# Designing a minibinder against a bacterial DUF7448 domain

A tyrosine in a loop, with a polar hydroxyl on a flat aromatic ring, was the most distinctive residue of this site on a bacterial DUF7448 domain-containing protein. Nearby lay acidic side chains and the hydrophobic end of the chain.

Target sequence: MSVTIIREMLGQTFCSVYDDRNTNELKLEVNYDHYFLFHHGQDCCESVVIGDIDGDLEDLTGTPITMAEVVTESGDDGNGGSHTWTFFKFATAKGSVTVRWVGESNGYYSESVSLRIVQELNF

Starting 91-residue helical minibinder: NRNKERRERRKRLKKYFKLIQKAYDKLDEKSKELVKKTWKAVVRVMGKTGDEKVVEEFVEILKELAKDERKVELLREFYEFLERRDKELNQ

Structure prediction before any mutation:
């Protein structure tokens, strides 16, 4: 699943936005049964975690999203290690937030962040 | 902390969602429409109060409705209660 569907967030109003550093997930809840989930599906030996959150996630609630963008930077360290920094930039009329993820591996495993749109009830 | 509480709440609600969907799929179209309206009211009331008991009551009513279609009156009464509660919470 690709983060290209991030544009589905535009115009959406979220009632709750929070991160969980134990599971490295960022959740934006439209309501109790419908939410956007940023995460990494572990393959093996890579590390993909939330590194920094700049801004206040509560600024993303109560009013529509006006900006949702992703930028990535990749490279290696010269020792066979690989890294990818993924920046998600979100905004509303209340403010903006940048969430940086840090992915590291031996170059063989995915260092990317996935977005999944969850709908629990099919009414 | 807040994040732990939100994660635990999500875990509990996920179990309820499975029960709600299972019951809903067995209902006739008229009952399904009332369930949809009632769920929207549950969401509004729970969002204002944080009280998950409204979801628990909703689940119990749907279980009974799935067994006996005459229980649609319980669902209608619950919907009306939630609508009144929602109006009170806006004041």
């Amino acid at each position: 699943m690709s983060v290209t569907i991030i544009r589905e967030m535009l115009g959406q109003t979220f009632c709750s936005v929070y991160d969980d550093r134990n599971t490295n997930e960022l959740k934006l809840e439209v309501n109790y049964d419908h939410y956007f989930l940023f995460h990494h599906g572990q393959d093996c030996c890579e590390s993909v975690v939330i590194g920094d959150i700049d801004g206040d996630l509560e600024d993303l609630t109560g009013t529509p999203i006006t900006m949702a963008e992703v930028v990535t930077e990749s490279g290696d360290d010269g020792n066979g290690g690989s890294h990818t920094w993924t920046f998600f930039k979100f905004a509303t009329a209340k403010g903006s937030v940048t969430v940086r993820w840090v992915g590291e591996s031996n170059g063989y495993y995915s260092e990317s962040v996935s977005l999944r749109i969850v709908q629990e009830l099919n009414f | 902390n807040r994040n732990k509480e939100r994660r635990e709440r999500r875990k509990r609600l996920k179990k309820y969602f499975k029960l709600i969907q299972k019951a809903y799929d067995k209902l006739d179209e008229k009952s399904k429409e009332l369930v949809k309206k009632t769920w929207k009211a549950v969401v509004r009331v729970m969002g204002k109060t944080g009280d998950e008991k409204v979801v628990e009551e909703f689940v119990e009513i749907l279980k009974e409705l799935a067994k006996d279609e005459r229980k649609v009156e319980l669902l209608r009464e619950f919907y009306e209660f939630l609508e009144r509660r929602d109006k009170e919470l806006n004041q």

Every structure and outcome here was computed, with binding judged from predicted interfaces rather than measured. Swaps always refer to binder residues, and each candidate was made from and compared with the best design so far, called the template.

## Candidate 1

Arg7→Tyr, Lys36→Phe and Met46→Phe ranked lower, with no reliable pose. On helix 1, Arg7 had formed a salt bridge with target Asp20, which tyrosine cannot reproduce. On helix 2, Lys36 had rested against target Phe123 and Met46 against target Tyr32.

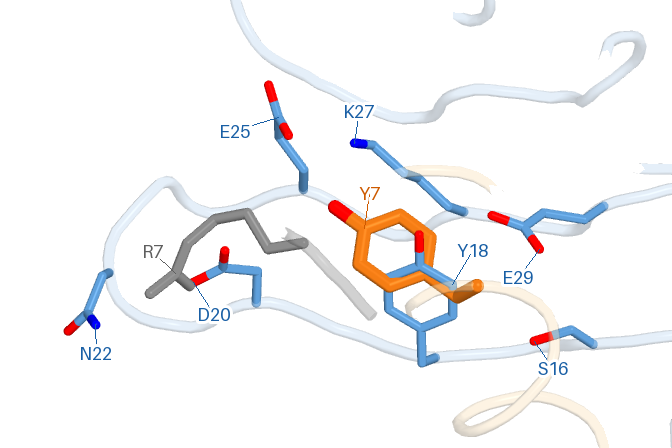
Arg7→Tyr is overlaid on the template's pose near target Tyr18 and Asp20, with the old side chain gray, the new one orange and target residues blue. Each close-up shows one of several predicted models, with close polar atoms joined by dashes; the text follows the consensus of the predictions, so the two can differ.

## Candidate 2

Arg10→Leu with Tyr24→Asp was predicted to be severely damaging, leaving the binder's placement uncertain. Leucine could replace neither Arg10's salt bridge to target Glu29 nor its hydrogen bond to the target's Tyr32 backbone. Aspartate put a charge where a helix 1 ring had met target Phe123.

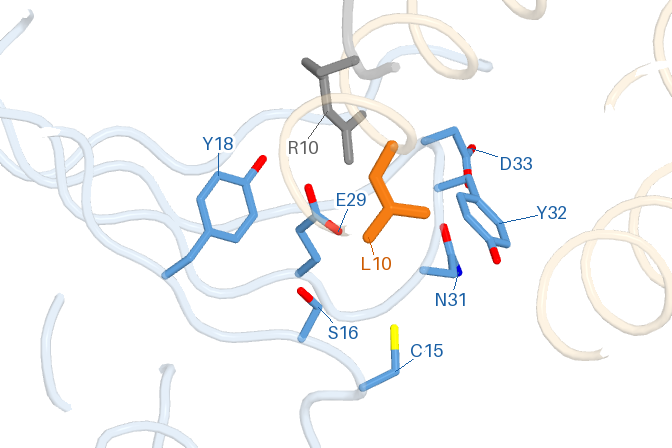
Arg10→Leu is overlaid on the template's pose near target Glu29 and Tyr32.

## Candidate 3

Predicted affinity fell sharply with Arg6→Lys, Leu13→Ile and Ile20→Asn, all on helix 1, and no dependable pose emerged. Arg6 had paired with target Glu58, and Leu13 had touched target Tyr32. Those swaps were conservative, whereas asparagine made Ile20's hydrophobic contact point with target Leu121 and Phe123 polar, a plausible cost.

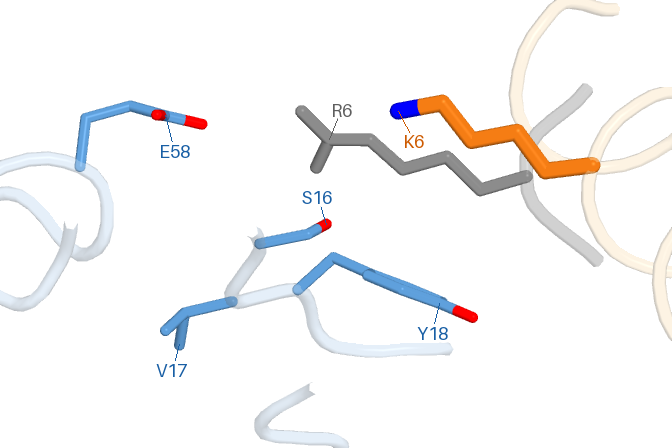
Arg6→Lys is overlaid on the template's pose near target Tyr18 and Glu58.

## Candidate 4

With Arg7→Tyr, Trp39→Leu and Gly47→Tyr, the modelled interface deteriorated greatly and could not be placed confidently. Arg7's charge was gone again. On helix 2, leucine offered less surface than Trp39 had spread over target Asp33, Leu121 and Phe123, while a bulky ring replaced a glycine that had grazed target Tyr32.

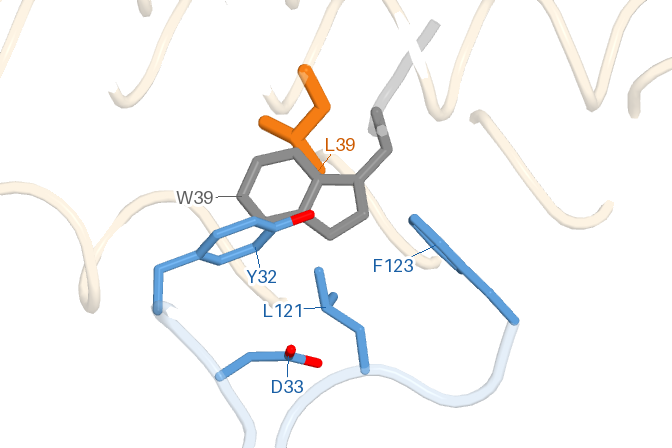
Trp39→Leu is shown with target Tyr32, Asp33, Leu121 and Phe123.

## Candidate 5

Lys36→Val, Trp39→His and Met46→Tyr ranked far lower, without a trustworthy pose. Both residues facing target Phe123 became smaller, perhaps leaving it poorly covered, and a rigid ring replaced the flexible methionine beside target Tyr32.

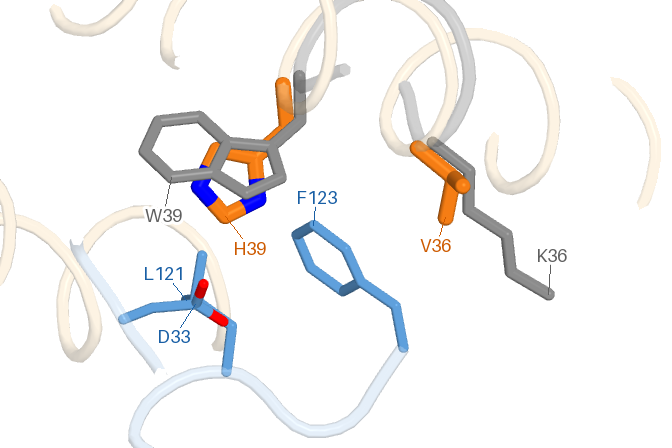
Trp39→His and Lys36→Val are overlaid on the template's pose near target Asp33, Leu121 and Phe123.

## Candidate 6

Arg7→Tyr and Leu13→Phe were expected to reduce affinity, and the pose was again uncertain. Losing the salt bridge to target Asp20 or crowding target Tyr32 with phenylalanine could each have contributed.

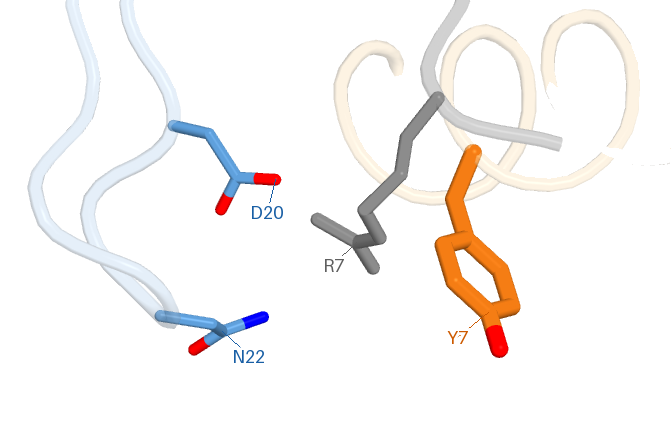
Arg7→Tyr is shown with target Asp20 and Asn22.

## Candidate 7

Gln21→His, Trp39→Asn and Met46→Asn were predicted to be very damaging, with no settled placement. Gln21, on helix 1, had hydrogen-bonded to the backbone of target Asn122. The asparagines removed much of the hydrophobic surface facing target Tyr32, Leu121 and Phe123.

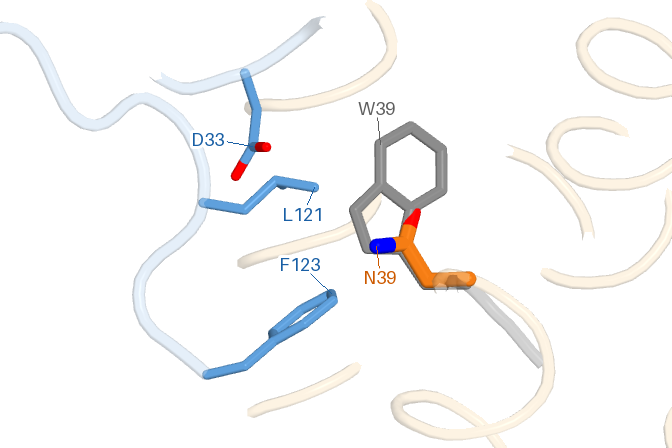
Trp39→Asn is overlaid on the template's pose near target Asp33, Leu121 and Phe123.

## Candidate 8

After Arg6→His, Lys14→His and Trp39→Phe, predicted affinity decreased steeply and the pose was unreliable. Histidine, short and mostly neutral, was probably a poor replacement for Arg6 opposite target Glu58. Lys14 on helix 1 had only brushed target Glu120, and position 39 stayed aromatic but shrank.

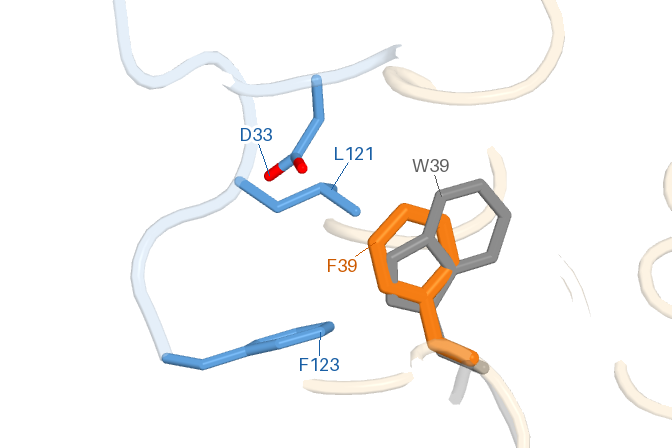
Trp39→Phe is shown with target Asp33, Leu121 and Phe123.

## Candidate 9

Arg6→Leu, Phe17→Tyr and Lys36→Leu ranked far lower and yielded no convincing complex. The leucines removed the charge facing target Glu58 and shortened the side chain beside target Phe123. Tyrosine added a hydroxyl where Phe17, on helix 1, had nestled among target Tyr32, Asp33, Glu120 and Leu121.

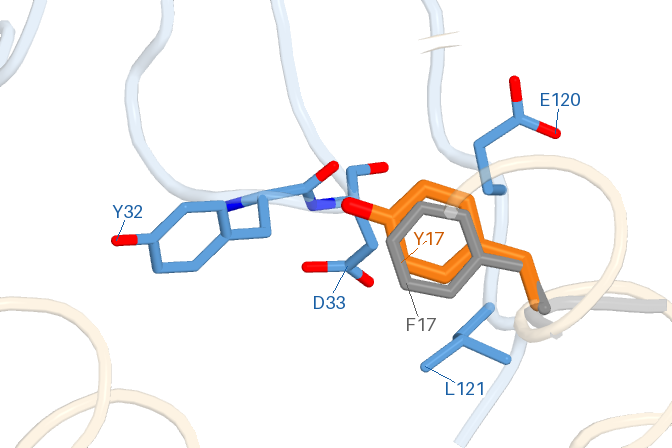
Phe17→Tyr is overlaid on the template's pose near target Tyr32, Asp33, Glu120 and Leu121.

## Candidate 10

With Tyr24→Phe, Trp39→His and Met46→Tyr, the modelled interface improved, and this became the template. Phe24 kept the contact with target Phe123. His39 gave up tryptophan's contacts with target Asp33 and Leu121 but still touched Phe123, and now both hydrogen-bonded to and lay against target Tyr32. Tyr46 packed on that tyrosine too, without Met46's backbone hydrogen bond, and binder Val55 joined in.

Candidate 5 had contained the same His39 and Tyr46, so their value apparently depended on keeping Lys36, gaining Phe24, or both.

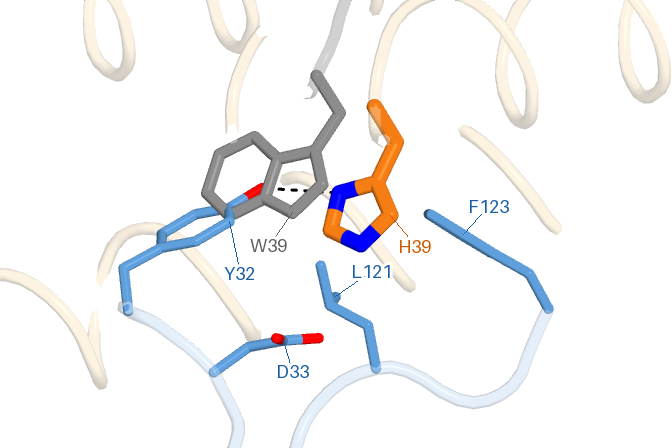
Trp39→His is shown with target Tyr32, Asp33, Leu121 and Phe123.

## Candidate 11

Arg2→Lys, Phe17→Asn and Gly47→Pro were expected to enhance affinity greatly, and all were carried forward. Position 2 had no lasting target contact in either design. Asn17 traded phenylalanine's broad packing for a hydrogen bond to target Glu120, and an amide may suit these acidic surroundings better than a hydrophobic ring. Pro47 reached target Cys15, which glycine had not, and binder Asn3 met target Asp20. No swap could be credited alone.

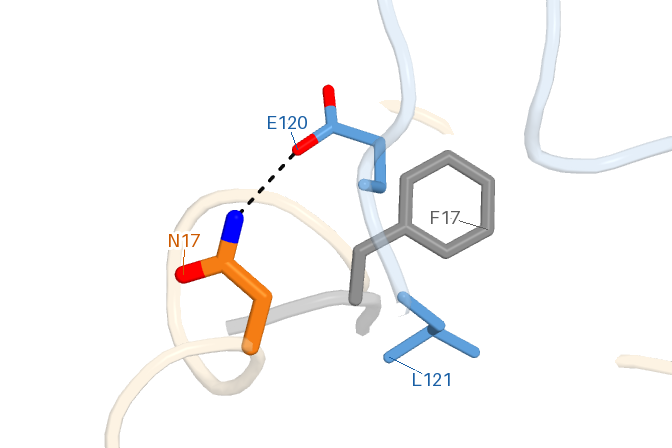
Phe17→Asn is shown near target Glu120 and Leu121, with the old binder overlaid on the new pose.

## Candidate 12

Lys22→Ala, Val43→Thr and Tyr46→Lys ranked far lower. The pose shifted, although position 22 on helix 1 stayed out of steady contact. On helix 2, Thr43 met target Thr13 and Val30 where valine had touched Asn31, and Lys46 lay on target Cys15 instead of Tyr32. His39 lost its hold on target Tyr32, and binder Arg9 its salt bridge to target Glu29. New contacts, including a salt bridge from Lys14 to target Glu120, apparently did not compensate.

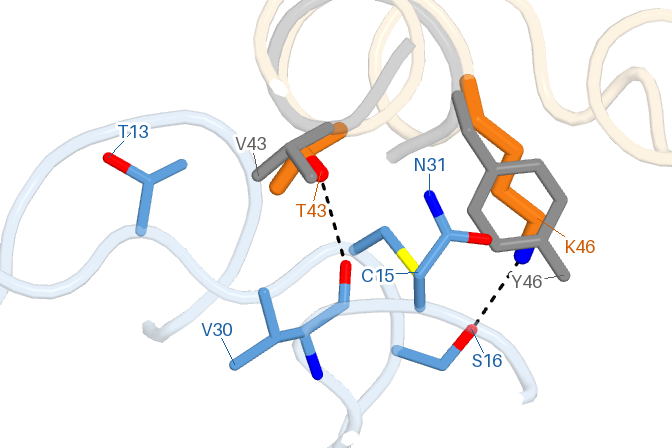
Val43→Thr and Tyr46→Lys are shown near target Thr13, Cys15, Val30 and Asn31, with the old binder overlaid on the new pose.

## Candidate 13

Predicted affinity decreased with Asn17→Gln and His39→Asn. The longer Gln17 hydrogen-bonded to the backbone of target Glu120 and leaned on Glu120 and Leu121, while Asn39 reproduced histidine's contacts. Binder Asn3 left target Asp20, but such modest differences did not clearly explain the result.

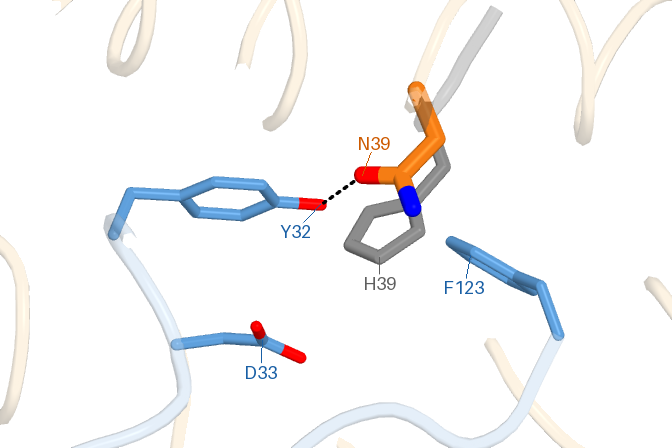
His39→Asn is shown with target Tyr32, Asp33 and Phe123.

## Candidate 14

Tyr46→Arg, Pro47→Glu and Leu62→Phe were predicted to be damaging. Arg46 stayed against target Tyr32 and added a salt bridge to target Glu29. Glu47 still touched target Cys15, and Phe62 on helix 3 still touched target Phe123. The contacts alone did not account for the loss, though another negative charge may have suited this acidic target poorly.

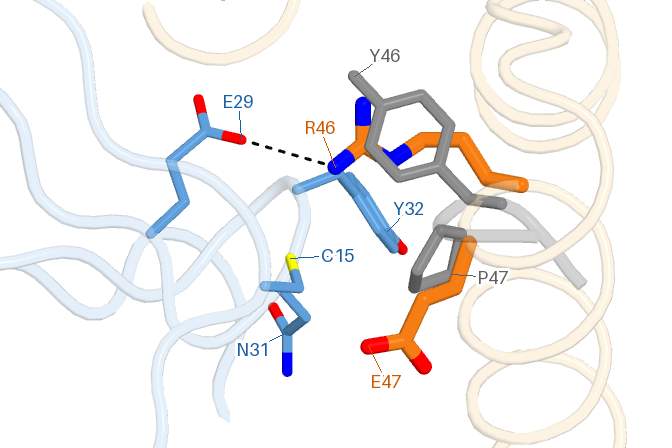
Tyr46→Arg and Pro47→Glu are shown with target Cys15, Glu29, Asn31 and Tyr32.

## Candidate 15

Lys14→Glu with Gly50→Leu was predicted to be advantageous and became the template. Leu50, in the loop after helix 2, added hydrophobic contact with target Cys15. Binder Asn3 exchanged its contact with target Asp20 for a hydrogen bond to Asp19, and Arg6 gained bonds to target Glu58 and the Val17 backbone. Glu14 sat near the like-charged target Glu120, so it may have been a cost that the gains outweighed.

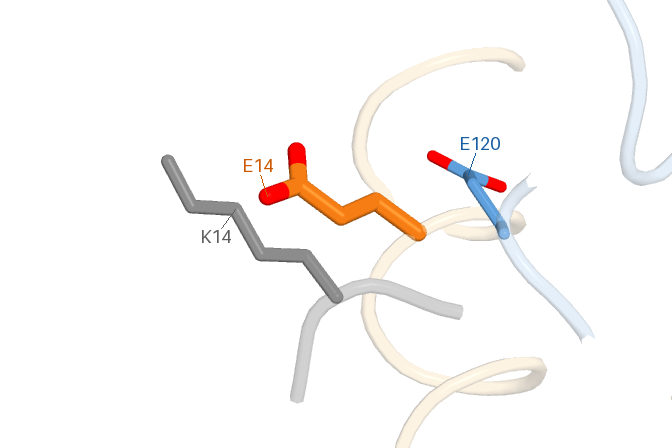
Lys14→Glu is shown near target Glu120, with the old binder overlaid on the new pose.

## Candidate 16

Arg6→Phe, Asn17→Met and Gln21→Trp made the modelled interface deteriorate badly, leaving no credible pose. Each replaced a polar side chain with a largely hydrophobic one. That probably sacrificed Arg6's salt bridge to target Glu58, Asn17's hydrogen bonds to target Glu120 and the Tyr32 backbone, and Gln21's bond to target Asn122.

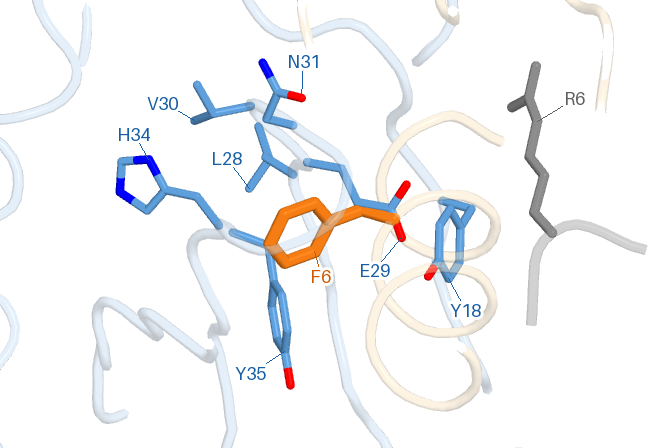
Arg6→Phe is overlaid on the template's pose near target Tyr18, Glu29 and Tyr35.

## Candidate 17

Arg7→Val, Leu13→Val and Phe24→Ala were expected to reduce affinity substantially. Arg7 had engaged target Tyr18, Asp19 and Asp20, whereas valine held no steady contact. Val13 and Ala24 still touched target Tyr32 and Phe123 respectively, presumably with less surface, and Asn17 slipped off target Asp33.

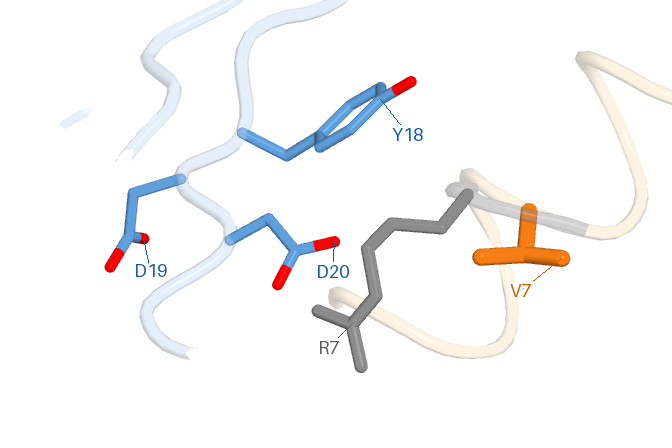
Arg7→Val is shown with target Tyr18, Asp19 and Asp20.

## Candidate 18

Phe24→Tyr with Pro47→Arg ranked far lower, and the pose became uncertain. Tyr24 had lain against target Phe123 in the starting design, so suspicion fell more on the long, charged arginine replacing compact proline against target Cys15 and Asn31. Neither swap was tested alone.

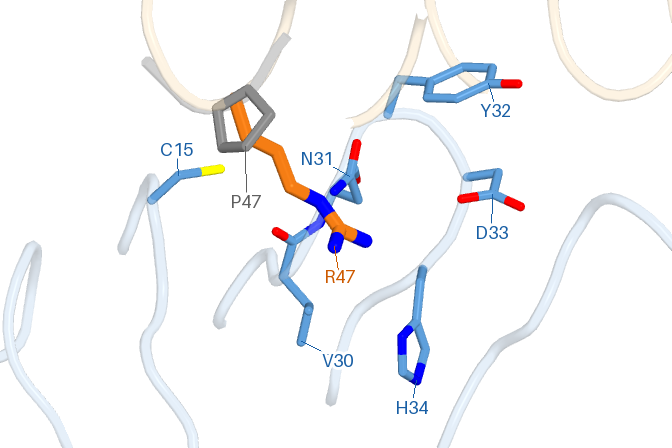
Pro47→Arg is overlaid on the template's pose near target Cys15, Asn31 and Tyr32.

## The final design

Candidate 15 was the best overall, ranking far above the start with a confidently predicted interface. It carried Arg2→Lys, Lys14→Glu, Phe17→Asn, Tyr24→Phe, Trp39→His, Met46→Tyr, Gly47→Pro and Gly50→Leu.

Final sequence: NKNKERRERRKRLEKYNKLIQKAFDKLDEKSKELVKKTHKAVVRVYPKTLDEKVVEEFVEILKELAKDERKVELLREFYEFLERRDKELNQ

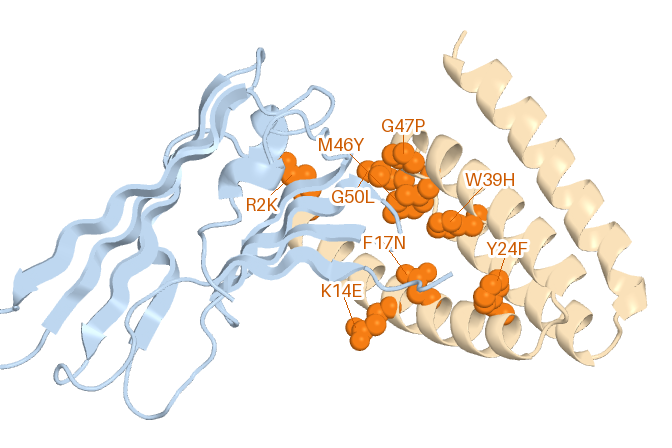
The final complex is shown with the target pale blue, the binder pale orange and side chains differing from the start as orange spheres.

## What this target wants

The predictions favored enclosing target Tyr32 with hydrophobic and aromatic side chains, here binder Leu13, Val42, Tyr46 and Val55, with His39 supplying a hydrogen bond. Target Phe123 was covered by binder Ile20, Phe24, Val35 and the stalk of Lys36. Nonpolar Val43, Pro47 and Leu50 extended the interface over target Asn31 and Cys15.

Along helix 1, the favored designs kept arginines at 6, 7 and 10, facing target Glu58, Asp20 and Glu29 respectively. Amides at 3, 17 and 21 hydrogen-bonded to target Asp19, Glu120 and Asn122.

Because swaps always came in groups, the cautions are inferences. The predictions argued against replacing those arginines, shrinking or polarizing the hydrophobic residues at 20 and 24, and placing charges at 46 or 47.